# Tuning a helical minibinder against a mite suppressor of kinetochore protein

The target is a suppressor of kinetochore protein mutant from Dermatophagoides, possibly a single domain of it: MPNIKLQSSDGEIFEVDVEVARMSNTLRTMLDDLGIEEDDGEPIPVQNVNSAILRKVIQWATYHKNDPPTPEDDDAREKRTDDISSWDADFLKVDQGTLFEIILAANYLDIKGLLDVTCKTVANMIRGKTPEEIRKTFNIKNDFTPQEEEQIRRENEWCEEK

The starting design is a 78-residue minibinder: DEDVEELIIEAIILLAKLMAISKTGDPEETRREARRILRKLRRILKQLESEDEEDVAEAFRDFFRWILRKKGLFVKYR

Predicted structure:
């Protein structure tokens, strides 16, 4: 029940239950390595995650901290077909930029459940669609002229994998 | 079937990593990281094509190309 303080990249302080923070493997490892500092009031900086995104992450983790333990088995794989709970689906009804920022935060903080549901959400936007439908969904335009395509090909020789 | 989902998830993570690449550092290190990401992506896309997911692979190529243009990295992946 002790609280810790997390500081977003833009400086906002969030007081969270330590069990919420421990849903992040990255934060859990830091807390375990430091041991005793979780109670002394010094904020733990969460780099690369601004306050708006950190708020979403904390909201997700707070909701899920009291979930019963999944009768999980690593052998059972978490890769059941794209099964996203109604709460998670509603939580992820955000613009696409925010969705990708949450993915980055979940990856940075190593919050496996959040990463799983966010990536499944993006995968559902892609699966079963034609390339044209996907381009519309993500607002992708192919506006290169033939000259631009040739220039890009030449300039990218340094990036070609051998 | 689970192999396809894993490939898509990995591609999405690579997409997010490419979007996060900072241009404030050493330009050579930035290009090295982008090349590393694209190499992994190329492997994933070939596997997606072998799993009969050509439309998905094409969409990822378009998405990554768009990001590279926005970042000014001027790399071509295939």
């Amino acid at each position: 029940m002790p609280n810790i303080k997390l500081q977003s990249s833009d400086g906002e302080i969030f007081e969270v239950d330590v069990e919420v923070a421990r849903m992040s493997n990255t934060l859990r490892t830091m807390l375990d390595d430091l041991g005793i500092e979780e109670d002394d009031g010094e904020p733990i900086p969460v780099q690369n995650v601004n306050s708006a995104i950190l708020r979403k992450v904390i909201q997700w983790a707070t909701y899920h901290k009291n979930d019963p333990p999944t009768p999980e088995d690593d052998d059972a794989r978490e890769k059941r077909t794209d099964d996203i709970s109604s709460w998670d689906a509603d939580f992820l009804k955000v613009d696409q930029g925010t969705l990708f920022e949450i993915i980055l935060a979940a990856n940075y903080l190593d919050i496996k459940g959040l990463l799983d549901v966010t990536c499944k959400t993006v995968a559902n936007m892609i699966r079963g669609k034609t390339p044209e439908e996907i381009r519309k969904t993500f607002n992708i335009k192919n506006d290169f002229t033939p000259q631009e395509e040739e220039q890009i090909r030449r300039e990218n020789e340094w990036c070609e994998e051998k | 079937d689970e192999d396809v989902e894993e490939l898509i998830i990995e591609a999405i993570i690579l997409l997010a990593k490419l979007m996060a690449i900072s241009k404030t550092g050493d330009p050579e290190e930035t290009r090295r990281e982008a090349r590393r990401i694209l190499r992994k992506l190329r492997r994933i896309l070939k596997q997606l094509e072998s799993e009969d997911e050509e439309d998905v692979a094409e969409a990822f190529r378009d998405f990554f190309r768009w990001i590279l243009r926005k970042k000014g990295l001027f790399v071509k992946y295939r």

The site is mostly helical. Binder helix 1 lies against the target's F100, L104, C119, V122 and A123. Helix 3 runs across the target's I126, P131, I134, F138, I140 and F144, while helix 2 meets the target's W158.

Every structure and binding effect here is computed, not measured. Each candidate adds a few binder mutations to the current lead, the best design so far, and is compared with it.

## I9→M / R43→K / W66→Y

What happens with one mutation in each helix?

Prediction: The combination is expected to help. Binder M9 rests on the target's C119, as isoleucine did, and position 43 has no steady contact either way. Y66 keeps tryptophan's contact with the target's I140 and adds K141 as the pose shifts. The smaller, more polar ring may suit this loop, though the credit can't be divided. This candidate becomes the current lead.

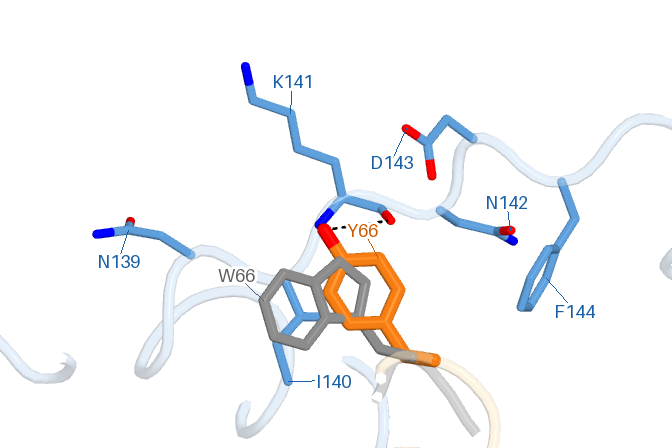
W66→Y beside the target's I140, K141 and F144, with the old side chain gray, the new one orange and target residues blue. The close-ups each come from a single predicted structure, whose polar contacts are dashed; the text goes by what most predictions agree on, which may be fewer bonds.

## F64→V / K76→R

What comes of a smaller side chain in helix 3 and an arginine in the tail?

Prediction: Little change is expected. Valine gives up F64's packing on the target's W158, while R76 settles against the target's E155, which lysine only grazed. The pose shifts, and the loss and gain may cancel. The current lead stays.

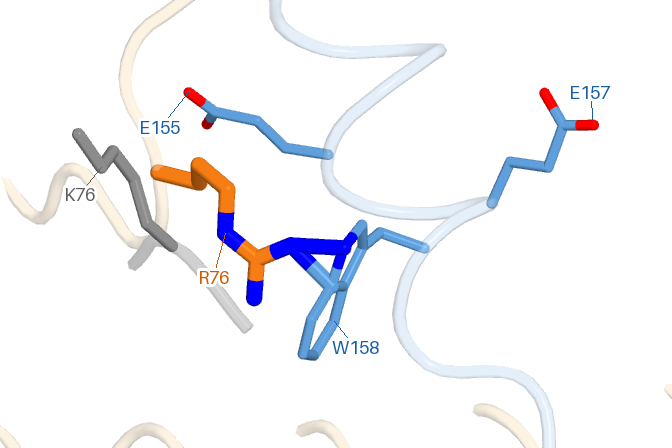
K76→R near the target's E155, E157 and W158.

## E5→V / D55→E / R65→K

How does a valine in helix 1 fare alongside two charge-preserving swaps in helix 3?

Prediction: These mutations are expected to hurt, and the model finds no reliable pose. In the lead, binder E5 forms a salt bridge with the target's R127 but also sits near the like-charged D82. Binder D55 and R65 contribute little contact. The old contacts don't identify a culprit, and all three mutations are dropped.

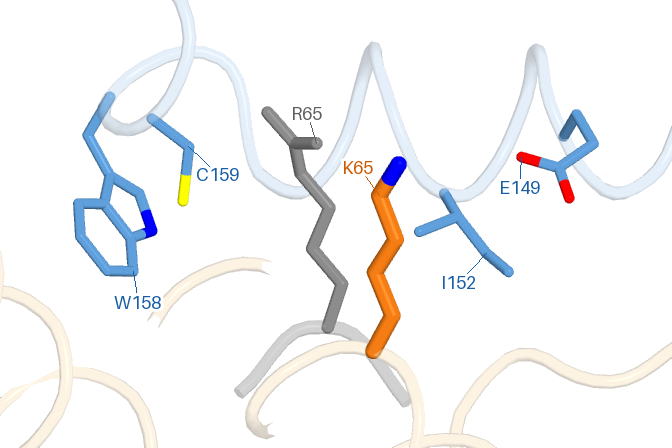
R65→K near the target's I152 and C159.

## I13→R / M19→V / K76→R

What if two helix 1 mutations accompany the tail arginine?

Prediction: Binding is expected to stay about level. Binder R13 packs on the target's L115 as isoleucine did, plausibly through its long carbon stem. Position 19 trades the target's F100 for L104, and R76 has no steady partner. The shifted pose gains contact with the target's K79, D116 and K120 but separates binder I12 from target A123 and binder F60 from target I126. Nothing carries forward.

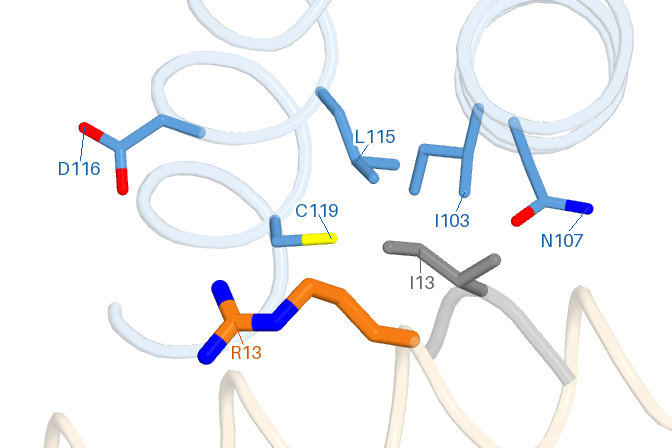
I13→R among the target's L115, D116 and C119.

## A16→P / K70→R / Y77→N

What does a proline in helix 1 do, together with swaps in helix 3 and the tail?

Prediction: This set is expected to hurt badly, leaving no dependable pose. Binder A16 packed on the target's L104, whereas K70 merely brushed the target's D143 and Y77 had no steady contact. Proline lacks the backbone NH that a helix needs, so it is the likeliest cause. The lead is unchanged.

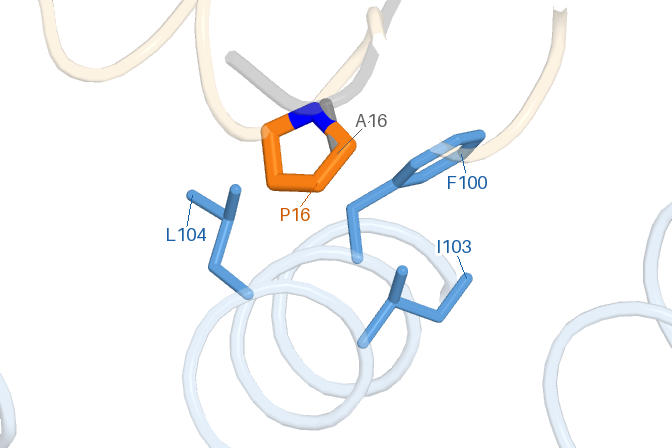
A16→P overlaid on the earlier pose, by the target's F100, I103 and L104.

## L38→K / R42→A / A59→Q

How do two mutations in helix 2 combine with a glutamine in helix 3?

Prediction: Together they are expected to hurt. Binder positions 38 and 42 both lose touch with the target's W158. Q59 leaves the target's I134, where alanine packed, to lie on R127 and hydrogen-bond to the G128 backbone. The pose shifts, costing binder I8 its contact with target A123 and binder E5 its salt bridge. The new hydrogen bond apparently can't repay these losses, and the candidate is set aside.

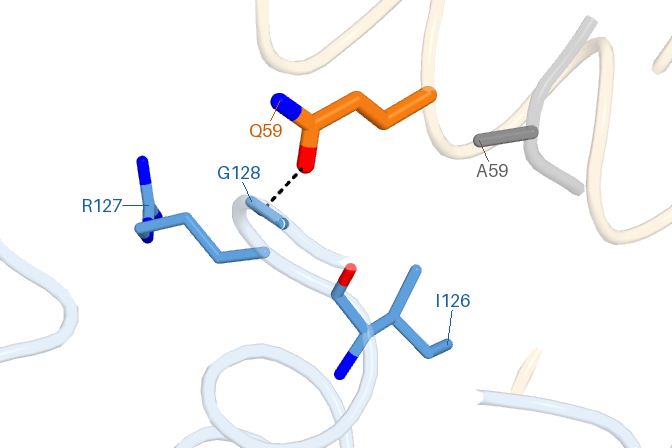
A59→Q near the target's I126, R127 and G128, with the old binder overlaid on the new pose.

## I13→D / L15→A / K17→H

What follows from three closely spaced mutations in helix 1?

Prediction: They are expected to hurt severely, and no convincing pose emerges. Binder I13 packed on the target's L115 and L15 on its F100, while K17 made only glancing contact. Aspartate and alanine both remove hydrophobic surface, and aspartate would bring negative charge near the target's D116. Either could matter. The lead stays.

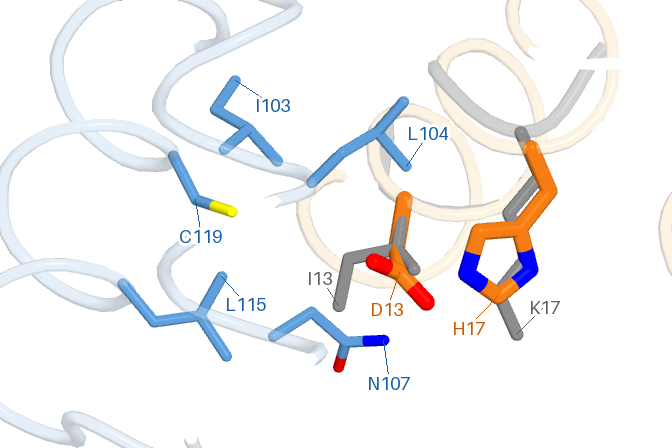
I13→D and K17→H overlaid on the earlier pose, near the target's L104, N107 and L115.

## A20→D / F60→L / F64→W

What about an acid in helix 1 and replacements for two helix 3 phenylalanines?

Prediction: The trio is expected to hurt. Binder D20, like alanine, hardly reaches the target's L104. L60 loosens phenylalanine's hold on the target's I126, and W64 loses the target's W158 despite its larger ring. As the pose shifts, binder L15 also leaves target F100. Thinner hydrophobic packing is a plausible cause, and none of the three is kept.

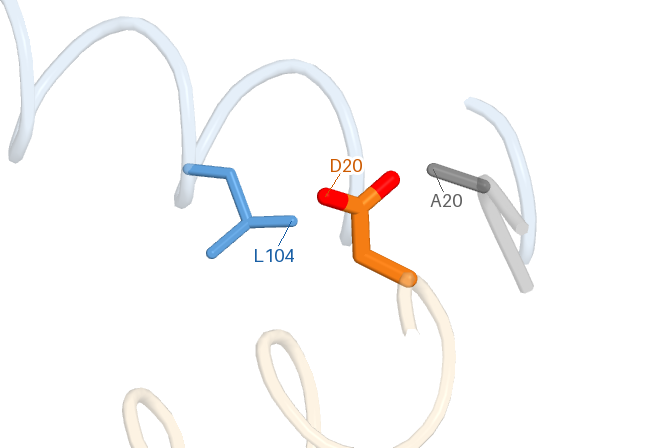
A20→D beside the target's L104.

## A16→I / F63→E

How does the design respond to a bulkier residue in helix 1 and a charge in helix 3?

Prediction: This pair is expected to hurt a great deal, with no trustworthy pose. Binder F63 packed among the target's F100, F138 and I140, a greasy setting where glutamate would be costly to bury. Isoleucine may also crowd the target's L104, where A16 fitted. Both are discarded.

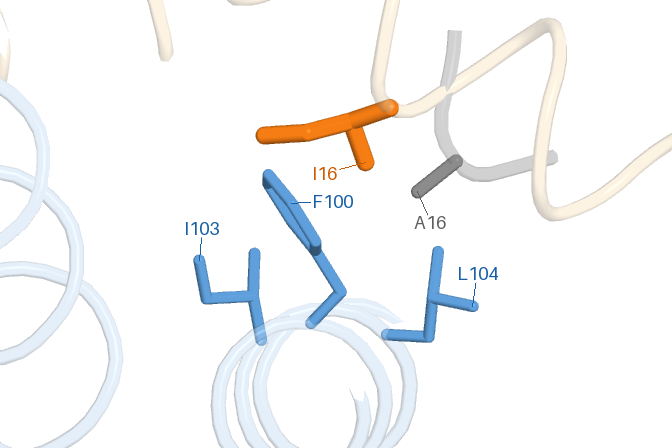
A16→I next to the target's F100, I103 and L104.

## R42→M / F64→L / K70→V

What do three aliphatic replacements in helices 2 and 3 bring?

Prediction: They are expected to hurt. None holds a steady contact, so the binder loses F64's packing on the target's W158 and the faint contacts of R42 and K70. Binder M9 gains target D116, but L15 loses target F100. Since F64→V appeared in a neutral candidate, losing that ring is probably not the whole explanation. The lead stands.

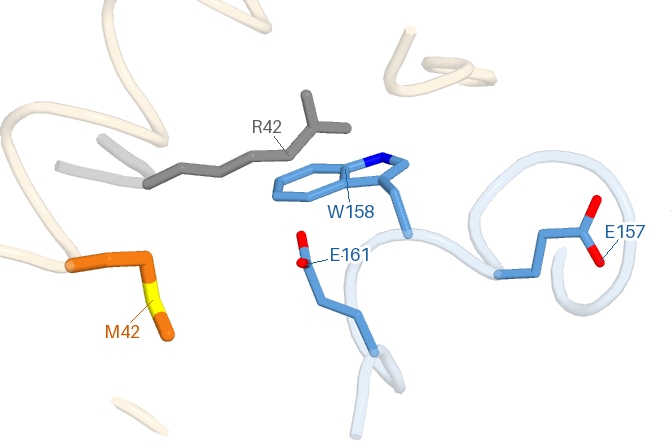
R42→M near the target's E157, W158 and E161.

## E5→L / I13→R

What if helix 1 gives up a negative charge and gains a positive one?

Prediction: The pair is expected to help. Binder L5 packs on the target's K120 and A123, shedding both glutamate's salt bridge with R127 and its unfavorable closeness to D82. R13 keeps the target's L115 and now forms a salt bridge with D116. In the shifted pose, binder A16 gains target N107 and binder M19 gains target L104.

Arginine made no such bridge in its earlier, neutral appearance, so its value may depend on the pose. Valine at position 5 came in a poorer candidate, so being hydrophobic is no guarantee. This becomes the current lead.

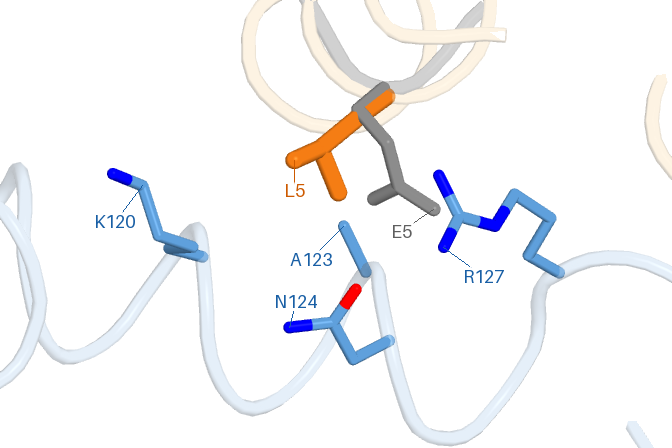
E5→L among the target's K120, A123 and R127, with the old binder overlaid on the new pose.

## R42→G / F63→H / V75→A

What is the effect of smaller side chains in helix 2, helix 3 and the tail?

Prediction: The set is expected to hurt sharply, and the model can't place the binder confidently. In the current lead, R42 hydrogen-bonds to the backbone of the target's W158 and packs on C159, while V75 packs on W158. Binder F63 lies on the target's F138 and I140. Histidine keeps a ring but is more polar, and glycine can destabilize a helix, so several causes are possible. All are dropped.

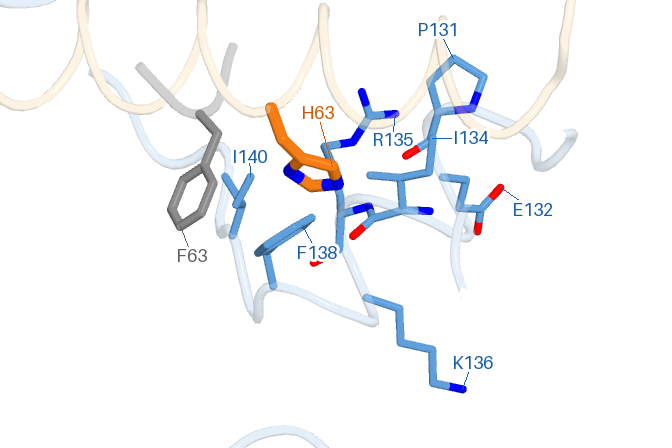
F63→H overlaid on the earlier pose, near the target's I134, F138 and I140.

## L5→D / D55→L

What happens when leucine in helix 1 and aspartate in helix 3 trade places?

Prediction: The exchange is expected to hurt considerably. Binder D5 forms a salt bridge with the target's R127 but abandons K120 and A123. L55 packs on the target's P131, just as aspartate did. The pose shifts: binder F63 gains target F100, but I8 loses target I126 and L38 loses target W158. Leucine's packing at position 5 seems worth more than a salt bridge, and the lead stays.

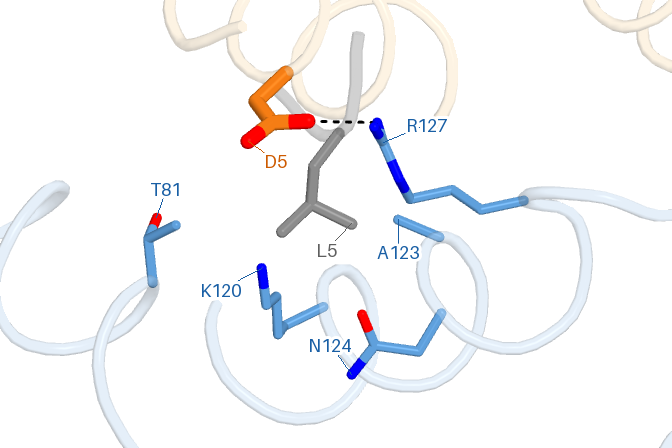
L5→D among the target's K120, A123 and R127.

## A20→N / D52→G

How does an amide in helix 1 fare with a glycine in the loop before helix 3?

Prediction: These mutations are expected to help. Binder A20 only skimmed the target's N107. Asparagine hydrogen-bonds to that residue and to the target's L104 backbone, and packs on Y108. Unlike the aspartate tried earlier, it can donate hydrogen bonds, which may explain the fit. Position 52 has no steady contact, though glycine could affect the loop. Both enter the current lead.

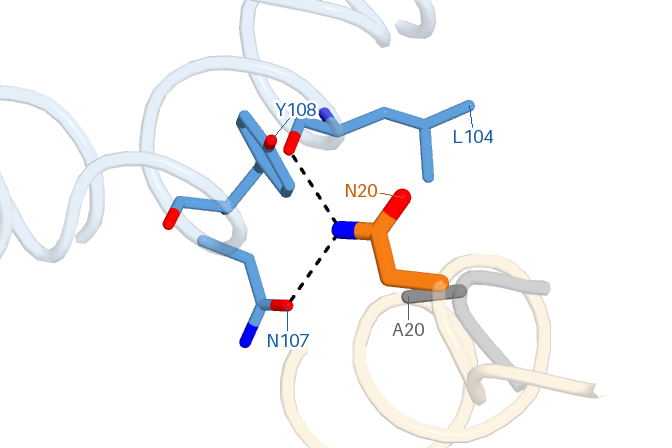
A20→N with the target's L104, N107 and Y108.

## V4→A / N20→R / F60→D

What comes of two mutations in helix 1 plus an acid in helix 3?

Prediction: They are expected to hurt heavily, with no credible pose. Binder V4 packed on the target's R127, and alanine has less reach. Arginine is probably too long to reproduce N20's hydrogen bonds, and aspartate puts a charge where F60 met the target's hydrophobic I126. The lead is retained.

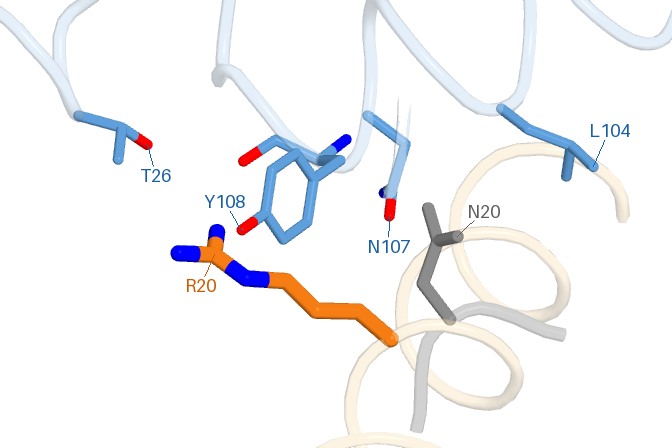
N20→R overlaid on the earlier pose, near the target's L104, N107 and Y108.

## A59→S / D62→W / R69→K

What do three mutations along helix 3 do?

Prediction: This combination is expected to help. Binder S59 stays on the target's I134, which the longer glutamine had left. W62 replaces a salt bridge to the target's R135 with packing on R135 and I140. K69 keeps the target's F144 and adds D143, giving up I152 and a salt bridge with E148.

The pose shifts, and binder F63 moves from target I140 to V122 and I126, the latter vacated by binder F60. Binder Y66 gains target F138. Broader aromatic packing plausibly outweighs the lost charge pairs. This becomes the current lead.

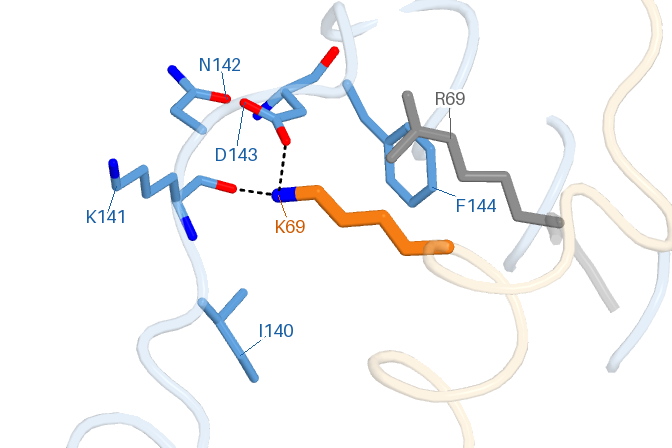
R69→K by the target's D143 and F144, with the old binder overlaid on the new pose.

## A34→K / L45→R / K76→R

What about two new positive charges in helix 2, plus the tail arginine?

Prediction: No real difference is expected. None of the new side chains holds a steady contact, and binder L45 had only brushed the target's W158. Elsewhere, binder R65 gains a salt bridge with target E149 and binder F74 packs on target F144 and E148, without apparent benefit. The current lead stays.

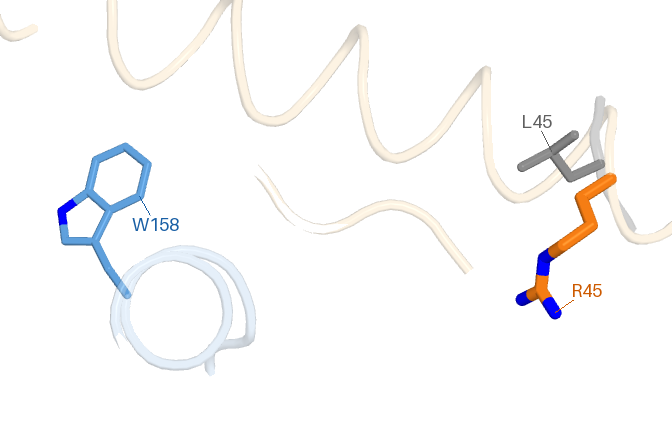
L45→R near the target's W158.

## The final design

The best design overall is: DEDVLELIMEAIRLLAKLMNISKTGDPEETRREARRILRKLRKILKQLESEGEEDVAESFRWFFRYILKKKGLFVKYR

It carries E5→L / I9→M / I13→R / A20→N / R43→K / D52→G / A59→S / D62→W / W66→Y / R69→K. It is predicted to bind far better than the starting design, with a confidently modelled interface.

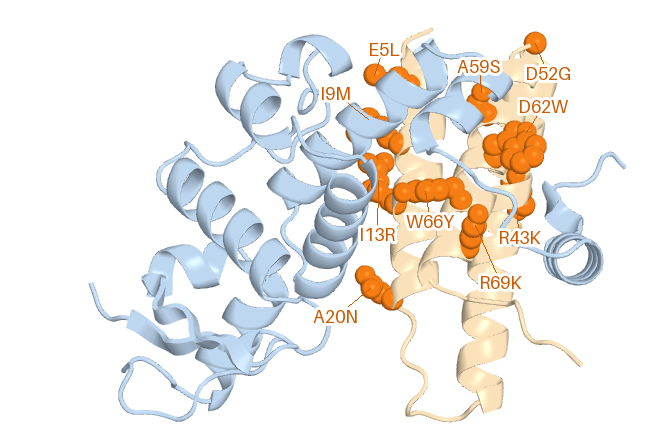
The whole final complex, with the target pale blue, the binder pale orange and side chains that differ from the start as orange spheres.

## What this target wants

Because the mutations came in groups, these preferences are inferences. On binder helix 1, the predictions favor a hydrophobic stripe of L5, I8, M9, I12, L15 and M19 along the target's F100, L104, C119 and A123. They also favor a small residue at 16, an arginine at 13 to pair with the target's D116, and an asparagine at 20 to hydrogen-bond with the target's N107 and L104 backbone.

On helix 3, they favor a small side chain at 59 against the target's I134 and aromatics at 62, 63 and 66 across the target's V122, I126, F138 and I140. Binder L38, R42 and F64 cover the target's W158, though F64 could be replaced in one neutral candidate.

The predictions argue against acids at binder positions 5, 13, 60 and 63, and against proline or glycine within the contacting helices. They also discourage giving up hydrophobic packing for a lone salt bridge or hydrogen bond.